# Mutating a nanobody against a SWIM-type domain protein from Thermogladius

Target sequence: MSTAGYCSARDSIRKVLEVSKTVGVVDEQALRRFVKVNVQGADLNTWVYMGPSGDYVIVPGVFCSCSDFTIRVVGRREKCYCKHLVEQVLSEKRGLYRVVDLGSFDEYVKILNEVFTQNLTSTLRKKLYTR

Starting nanobody: QVQLQESGGGLVQPGGSLRLSCAASGDALLVFLMGWYRQAPGHQRELVAVKLLGGGLYYTESVKGRFTISRDNARKMVYLQMNSLKPEDTAVYYCNARPILEGGGKIVLYTYWGQGTQVTVSS

The two are predicted to dock like this:
């Protein structure tokens, strides 16, 4: 039994920022896998990590749809963040992310559904490759 | 399960204001999206405004600058301040919520709707 991993949202944001300042070696290729998603110019504070093992929805400092976050942070309360939350902060700080501006909110919801049900958003990937 | 209760609708003159409220109850740990849709007679239900986990906002074009959505995540409340109301805003307004985590860390993908509250704007 451990209570060391449970964190409030404010504590999670603070810890992610602290860790991001002390991370030594970072795979810069991983930092290029982040996409910030807007709709018709509106900033939704929603990111997608598009990785080799799957795509994850990220709300900075708050949520990641990866299994490490959902199982170990939320379910087992073993830790306060997953690596993708730290990498998102670094990607944003270093300007290594891409931005996609979707044409409709329906398209945004479609991308979310694809990630949550399939761990892969063909809709977002197609937009990035057909520009 | 999540249940949604709207309040605050009514009859108002053009140019007037109303504030809608919606309370979510149930076992959701995180609610990814809370917002408002509306449906006028003879029309499909359309999105009005949403506020996302993490603070993201989206408004349909016809209400930008007139409507303001706000959200209290701790109390699972969402509000819609409607100013400068026009007759075309007349509709039943539905609260909407999409939870993302339930008890035990389970990711879920359900959409919940309230029963609706009537807003009527007439001269």
């Amino acid at each position: 039994m451990s209570t060391a991993g449970y964190c409030s949202a404010r504590d999670s944001i603070r810890k992610v920022l602290e860790v991001s300042k002390t991370v030594g070696v970072v795979d810069e290729q991983a930092l290029r896998r982040f996409v910030k998603v807007n709709v018709q110019g509106a900033d939704l504070n929603t990111w997608v990590y598009m990785g080799p093992s799957g795509d994850y929805v990220i709300v900075p400092g708050v949520f990641c749809s990866c299994s490490d976050f959902t199982i170990r942070v939320v379910g087992r309360r073993e830790k306060c963040y997953c690596k993708h939350l730290v990498e998102q902060v670094l990607s944003e700080k270093r300007g290594l992310y891409r931005v996609v501006d979707l044409g409709s909110f329906d398209e945004y919801v479609k991308i979310l559904n694809e990630v949550f049900t399939q761990n892969l958003t063909s809709t977002l990937r197609k937009k990035l490759y057909t520009r | 399960q999540v249940q949604l209760q709207e309040s605050g609708g009514g009859l108002v003159q053009p140019g007037g204001s109303l504030r809608l409220s919606c309370a979510a109850s149930g076992d959701a740990l995180l609610v990814f999206l809370m917002g408002w849709y509306r449906q006028a007679p003879g029309h499909q239900r359309e999105l009005v405004a949403v506020k996302l986990l993490g603070g993201g906002l989206y408004y349909t074009e016809s209400v930008k600058g007139r409507f303001t959505i706000s959200r209290d995540n701790a109390r699972k409340m969402v509000y819609l301040q409607m100013n400068s109301l026009k007759p075309e805003d007349t509709a039943v307004y539905y609260c909407n919520a999409r939870p993302i985590l339930e008890g035990g860390g389970k990711i879920v993908l359900y959409t919940y709707w309230g029963q609706g509250t009537q807003v009527t704007v007439s001269s």

The target is a SWIM-type domain-containing protein from Thermogladius, possibly just one domain of it. The site includes helix residues such as Thr70, Phe105, Tyr108, Leu112 and Phe116, strand residues such as Val57, Val59 and Phe63, and a loop around Leu44. The nanobody meets it with all three binding loops (CDRs) and part of its framework. Numbering runs sequentially along each chain and follows no antibody scheme.

All structures and binding outcomes here are computed, not measured. Each trial starts from the best design so far and is compared with it.

## Trial 1: L52D/L53W/Y58E/I100G

In the binder, Leu52 touches target Leu44 and Tyr108, Leu53 touches Val59, Val62 and Phe63, and Ile100 touches Phe63 and Phe116. Binder Tyr58 rests on target Val39 and Phe105 and hydrogen-bonds to Gln40. What happens when all four change?

Result: Predicted affinity falls sharply, and the model finds no reliable binding position. Losing so much hydrophobic packing is a plausible cause, though no single mutation can be blamed.

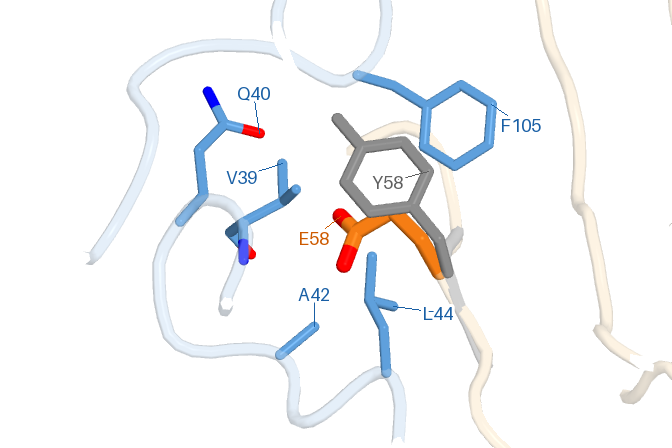
Y58E, overlaid on the earlier pose near target Val39, Gln40 and Phe105, with the old side chain gray, the new one orange and target residues blue. In every panel, a dashed line is a polar contact in that particular model; only those that persist from model to model count as bonds in the text.

## Trial 2: L33I/L53V/Y58N/R98S

Binder Leu33 lies against target Phe105, and binder Arg98 hydrogen-bonds to target Asn113. Can they be replaced along with the binder's Leu53 and Tyr58?

Result: The set is computed to be strongly unfavorable, with no convincing placement on the target. Three side chains shrink, which may leave too little contact overall.

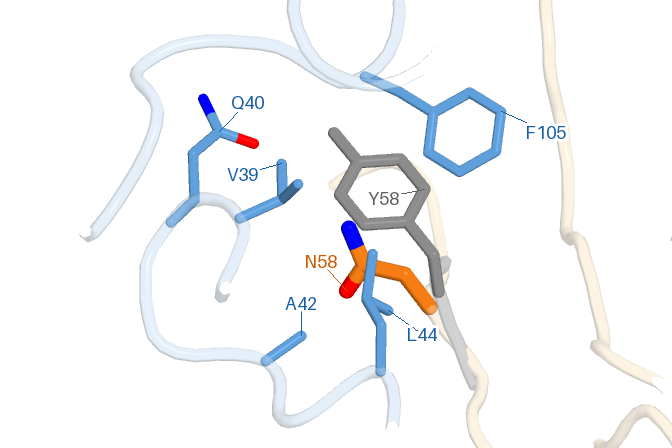
Y58N, overlaid on the earlier pose near target Val39, Gln40 and Phe105.

## Trial 3: G56S

Gly56, in the binder's CDR2, only grazes target Asp43 and Leu44. What does a small polar side chain do here?

Result: The modelled interaction gets much weaker, and the pose becomes uncertain. Such light contacts don't explain the loss. Glycine allows backbone angles that other residues resist, so the loop's shape may depend on it.

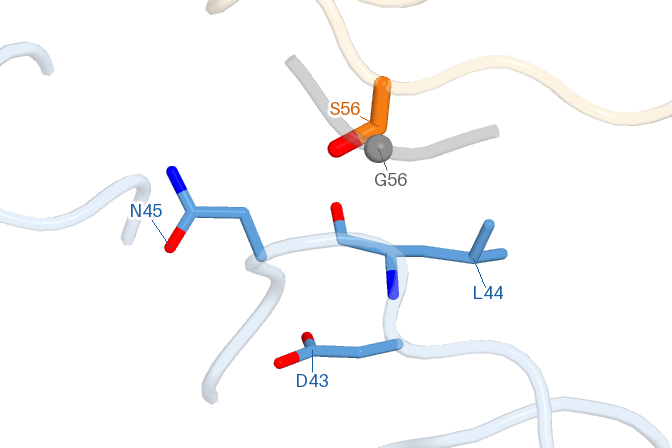
G56S beside target Asp43, Leu44 and Asn45.

## Trial 4: I107L

Ile107, in the binder's CDR3, sits against target Ser65 and Thr70. Does it matter where the side chain branches?

Result: The mutation is predicted to boost binding, and it is carried forward. Leu107 keeps target Thr70 and reaches Phe63 in place of Ser65. Binder Arg98 also gains contact with target Val109, and binder Leu109 with target Leu112. Branching farther from the backbone may let CDR3 settle better onto this hydrophobic surface.

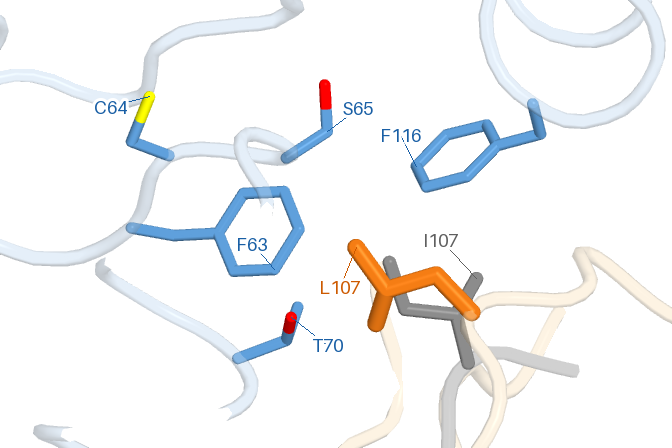
I107L among target Phe63, Ser65, Thr70 and Phe116.

## Trial 5: G56K

Binder Gly56 now brushes target Asp43, Leu44 and Asn45. How does a long, positively charged side chain fare near that aspartate?

Result: Predicted affinity falls. Lys56 lies against all three residues, and binder Leu53 picks up target Phe63, but the backbone hydrogen bond from binder Gly54 to target Asn45 disappears. A disturbed CDR2 loop may cost more than the added contacts return.

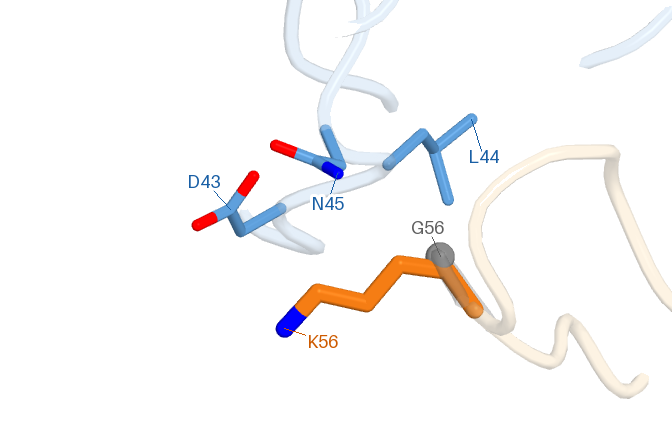
G56K next to target Asp43, Leu44 and Asn45.

## Trial 6: V50W

Binder Val50 touches target Phe105. How does tryptophan's large ring system compare?

Result: It is predicted to diminish binding greatly, and no dependable complex emerges. Binder Leu33, Leu47 and Tyr58 already surround target Phe105, so there is probably too little room.

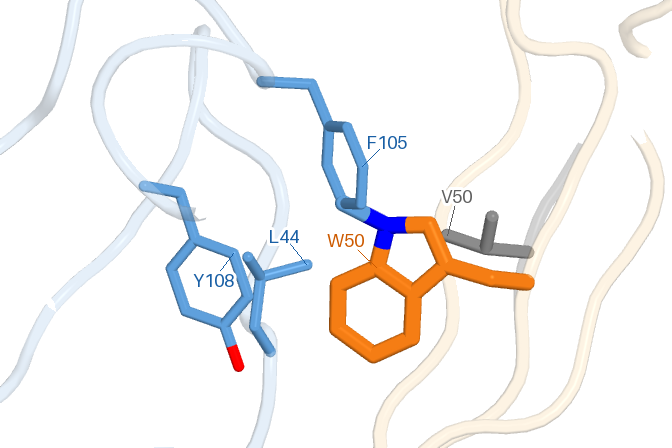
V50W with target Leu44, Phe105 and Tyr108.

## Trial 7: L30Y/L53F/G54Y/G56K

Binder Leu30 contacts target Phe63, and binder Leu53 contacts target Val62. In the same loop as Leu53, Gly54 bonds to target Asn45 and Gly56 skims the target's loop. What do three aromatic rings and a lysine do?

Result: The combination is computed to be unfavorable. Tyr30 keeps target Phe63, Phe53 touches Val62 and Phe63, Tyr54 meets Val59, and Lys56 meets Leu44. The hydrogen bond to Asn45 is gone, as is binder Leu52's contact with target Leu44. Replacing both glycines may distort CDR2, but the four effects can't be separated.

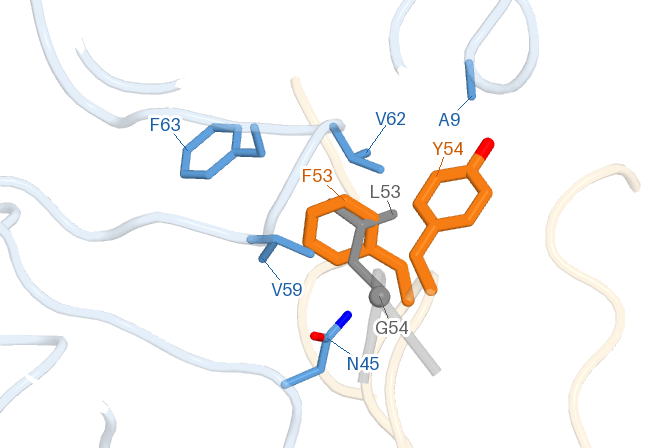
G54Y and L53F near target Asn45, Val59, Val62 and Phe63.

## Trial 8: F32M

Phe32, in the binder's CDR1, covers target Val57, Val59 and Leu112. Can flexible methionine do the ring's job?

Result: Predicted affinity is essentially unchanged, and Phe32 stays. Met32 leans on target Phe63 instead, apparently trading one hydrophobic contact area for another of similar value.

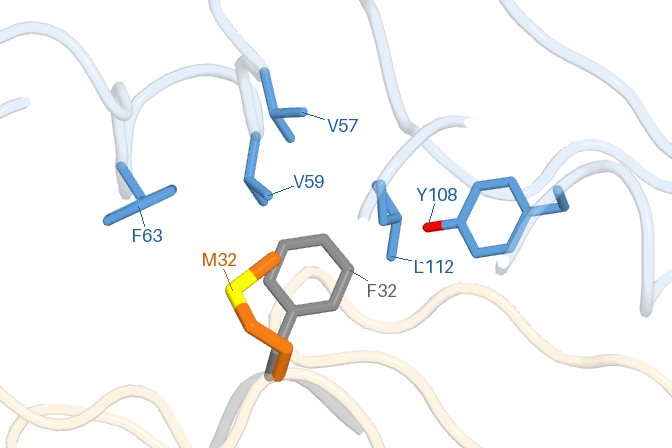
F32M among target Val57, Val59, Phe63 and Leu112.

## Trial 9: L107Q

Binder Leu107 rests on target Phe63 and Thr70. What does a polar amide do in its place?

Result: The modelled interaction holds about steady, so leucine is kept. Gln107 retains both contacts and hydrogen-bonds to target Thr70. That bond may only repay the cost of taking the amide out of water.

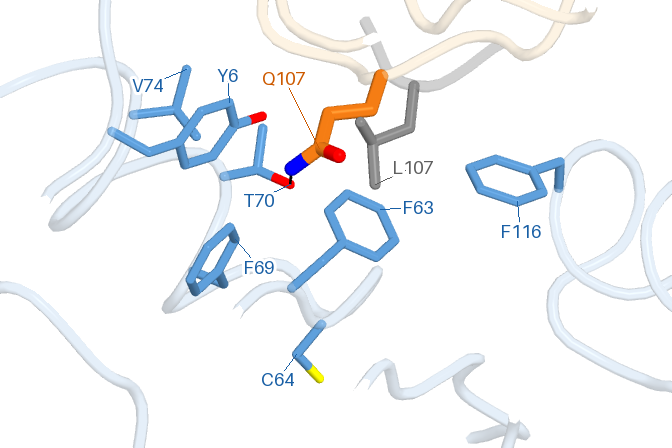
L107Q beside target Phe63 and Thr70.

## Trial 10: G56Y

Binder Gly56 has only glancing contact with target Asp43, Leu44 and Asn45. How does an aromatic ring fit here?

Result: Predicted affinity drops steeply, although Tyr56 nestles against target Ala42 and Leu44. Small, charged and aromatic replacements have now each fared worse, suggesting that the loop needs glycine itself.

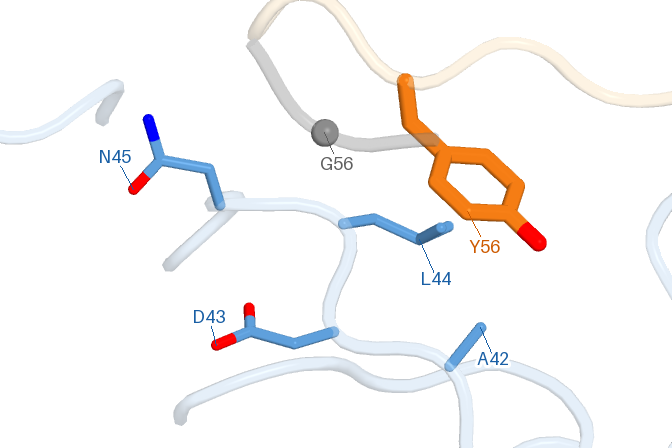
G56Y by target Ala42, Asp43, Leu44 and Asn45.

## Trial 11: L30T/F32R/L52Y/L57M

Binder Leu30 touches target Phe63, Phe32 covers target Val57, Val59 and Leu112, and Leu52 meets target Leu44 and Tyr108. Binder Leu57 grazes target Ala42, Asp43 and Leu44. What follows from changing CDR1 and CDR2 together?

Result: The modelled interaction becomes far weaker, with no trustworthy pose. Arginine's charge would suit that hydrophobic patch poorly, though the other mutations may contribute.

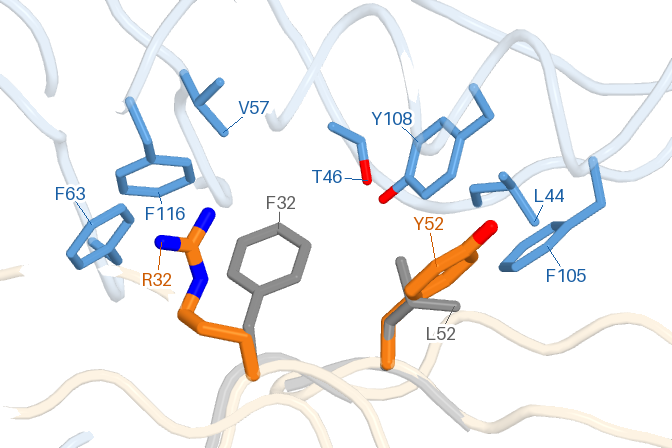
F32R and L52Y, overlaid on the earlier pose near target Leu44, Val57 and Tyr108.

## Trial 12: L33P/L57T/Y58F/V108Y

Binder Leu33 and Tyr58 both touch target Phe105, and Tyr58 also meets Val39 and bonds to Gln40. Binder Leu57 is peripheral, while binder Val108 makes no consistent contact. How do these four substitutions fare?

Result: Together they are predicted to diminish binding. Pro33 keeps target Phe105, and Phe58 keeps its neighbors but loses the hydrogen bond. Thr57 still skims the target's loop, and the binder's new Tyr108 only brushes target Phe116. The lost bond or proline's backbone constraint could be responsible, but neither is isolated.

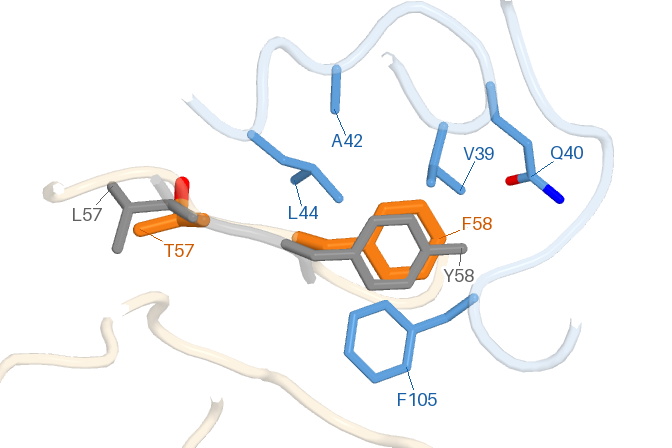
Y58F and L57T near target Val39, Gln40, Leu44 and Phe105.

## Trial 13: G54K/G56S/L57I/L107I

Binder Gly54 bonds to target Asn45, Gly56 and Leu57 graze the target's loop, and Leu107 touches target Phe63 and Thr70. What if the three CDR2 residues change and position 107 returns to isoleucine?

Result: This is computed to be highly unfavorable, and the nanobody docks differently. Lys54 now meets target Thr117, Ser56 meets Ser67 and Thr70, Ile57 brushes Ile71, and Ile107 lands on Val59. Losing both glycines may undermine the original fit, consistent with G56S alone.

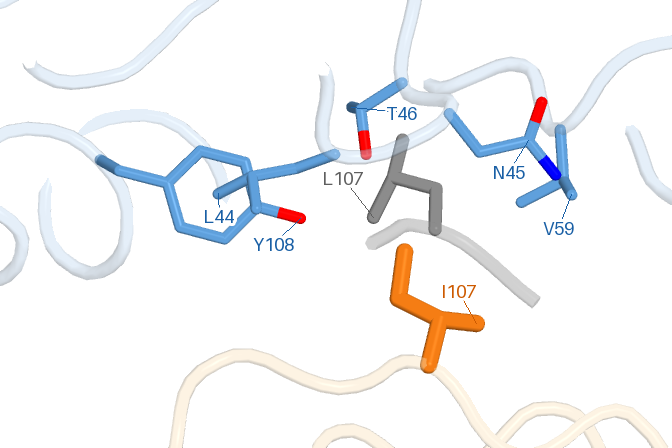
L107I, with the old binder overlaid on the new pose, near target Leu44, Val59 and Tyr108.

## Trial 14: L52E/L57I/L101Q/E102L

Binder Leu52 contacts target Leu44 and Tyr108, and binder Leu57 lightly touches the target's loop. Leu101 and Glu102 in CDR3 have no stable contacts at this stage. What does rearranging polar and hydrophobic side chains do?

Result: Predicted affinity rises, and all four mutations are carried forward. Glu52 lies against target Asn45 and Val59 and hydrogen-bonds to Thr46, while binder Leu33 shifts from target Phe105 to Tyr108. Ile57 remains peripheral, Gln101 makes no lasting contact, and Leu102 grazes target Thr70, Val74 and Gly75. The new hydrogen bond is a plausible contributor, but L52E is never tested alone.

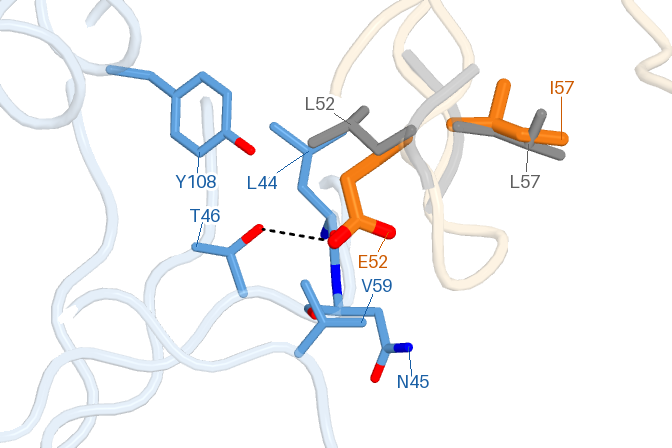
L52E and L57I near target Asn45, Thr46, Val59 and Tyr108.

## Trial 15: F32G

Binder Phe32 still covers target Val57, Val59 and Leu112. What happens with no side chain there?

Result: The modelled interaction weakens. Gly32 makes no persistent contact, and binder Leu29 and Leu30 lose their hold on target Val74 and Phe63, respectively. Since methionine is tolerated, hydrophobic bulk here probably both fills the patch and steadies CDR1.

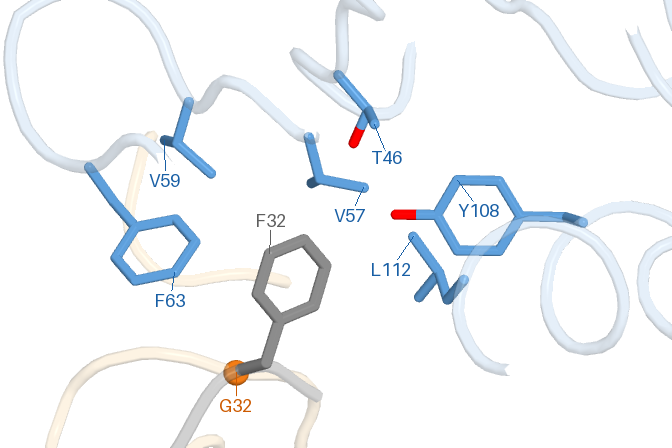
F32G facing target Val57, Val59 and Leu112.

## Trial 16: Y58I

Binder Tyr58 rests on target Val39 and Phe105 and bonds to Gln40. How does a branched, purely hydrophobic side chain compare?

Result: Predicted binding stays about level, and Tyr58 remains. Ile58 touches target Val39, Leu44 and Phe105, and binder Leu33 regains Phe105. The extra packing may offset the lost hydrogen bonds to target Gln40 and, from binder Gly54, to Asn45.

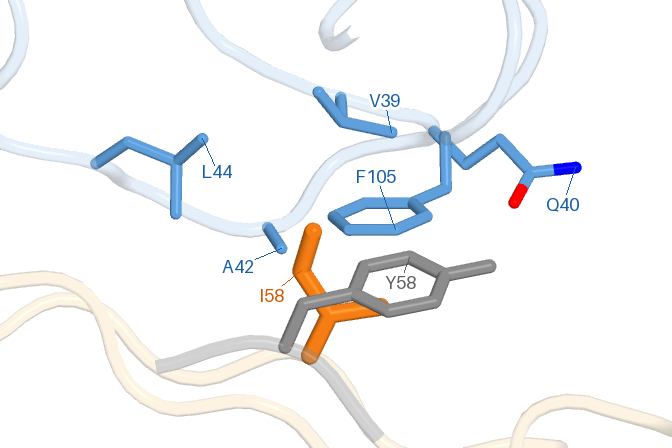
Y58I among target Val39, Gln40, Leu44 and Phe105.

## Trial 17: L30F

Binder Leu30 touches target Phe63. What does placing a second ring beside it do?

Result: The mutation is computed to be roughly neutral, so Leu30 stays. Phe30 reaches target Val62, Phe63 and Phe69, and the contacts don't explain why that wider reach brings no gain.

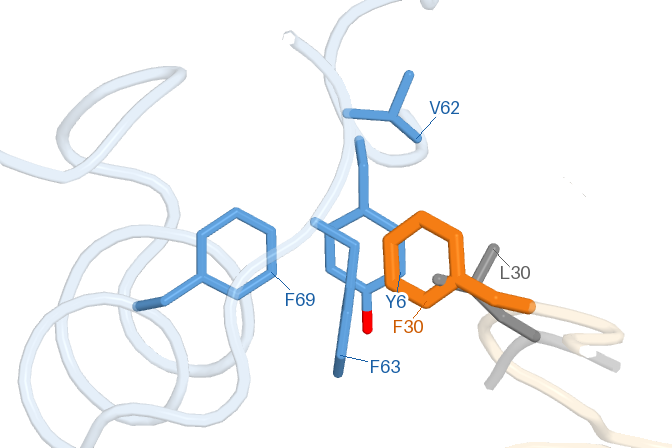
L30F near target Val62, Phe63 and Phe69.

## What this target wants from a binder

The best design overall comes from trial 14 and carries L52E/L57I/L101Q/E102L/I107L. It is predicted to bind far more strongly than the starting nanobody, with a confidently modelled interface.

Final nanobody: QVQLQESGGGLVQPGGSLRLSCAASGDALLVFLMGWYRQAPGHQRELVAVKELGGGIYYTESVKGRFTISRDNARKMVYLQMNSLKPEDTAVYYCNARPIQLGGGKLVLYTYWGQGTQVTVSS

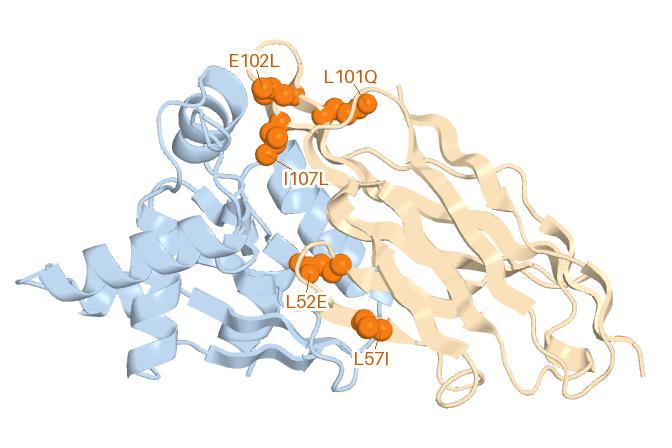
The final complex, with the target pale blue, the binder pale orange and side chains that differ from the start as orange spheres.

The predictions favor broad hydrophobic coverage. Binder Leu30, Ile100 and Leu107 gather on target Phe63, while binder Ile100, Leu107 and Leu109 cover target Phe116. At binder position 107, leucine is preferred to isoleucine, and glutamine does about as well. Binder position 32, facing target Val57, Val59 and Leu112, suits a sizeable hydrophobic side chain such as phenylalanine or methionine.

Around target Phe105, the models favor a compact residue at binder position 50, with tyrosine or isoleucine at 58. Polar contacts fit along the target's Asn45 and Thr46, bonded by binder Gly54 and Glu52 respectively, although Glu52 is supported only as part of a group.

The predictions argue against replacing binder Gly56, putting tryptophan at 50, stripping the side chain from 32, or swapping several hydrophobic contact residues for polar ones at once. Touching more target residues does not by itself raise predicted affinity.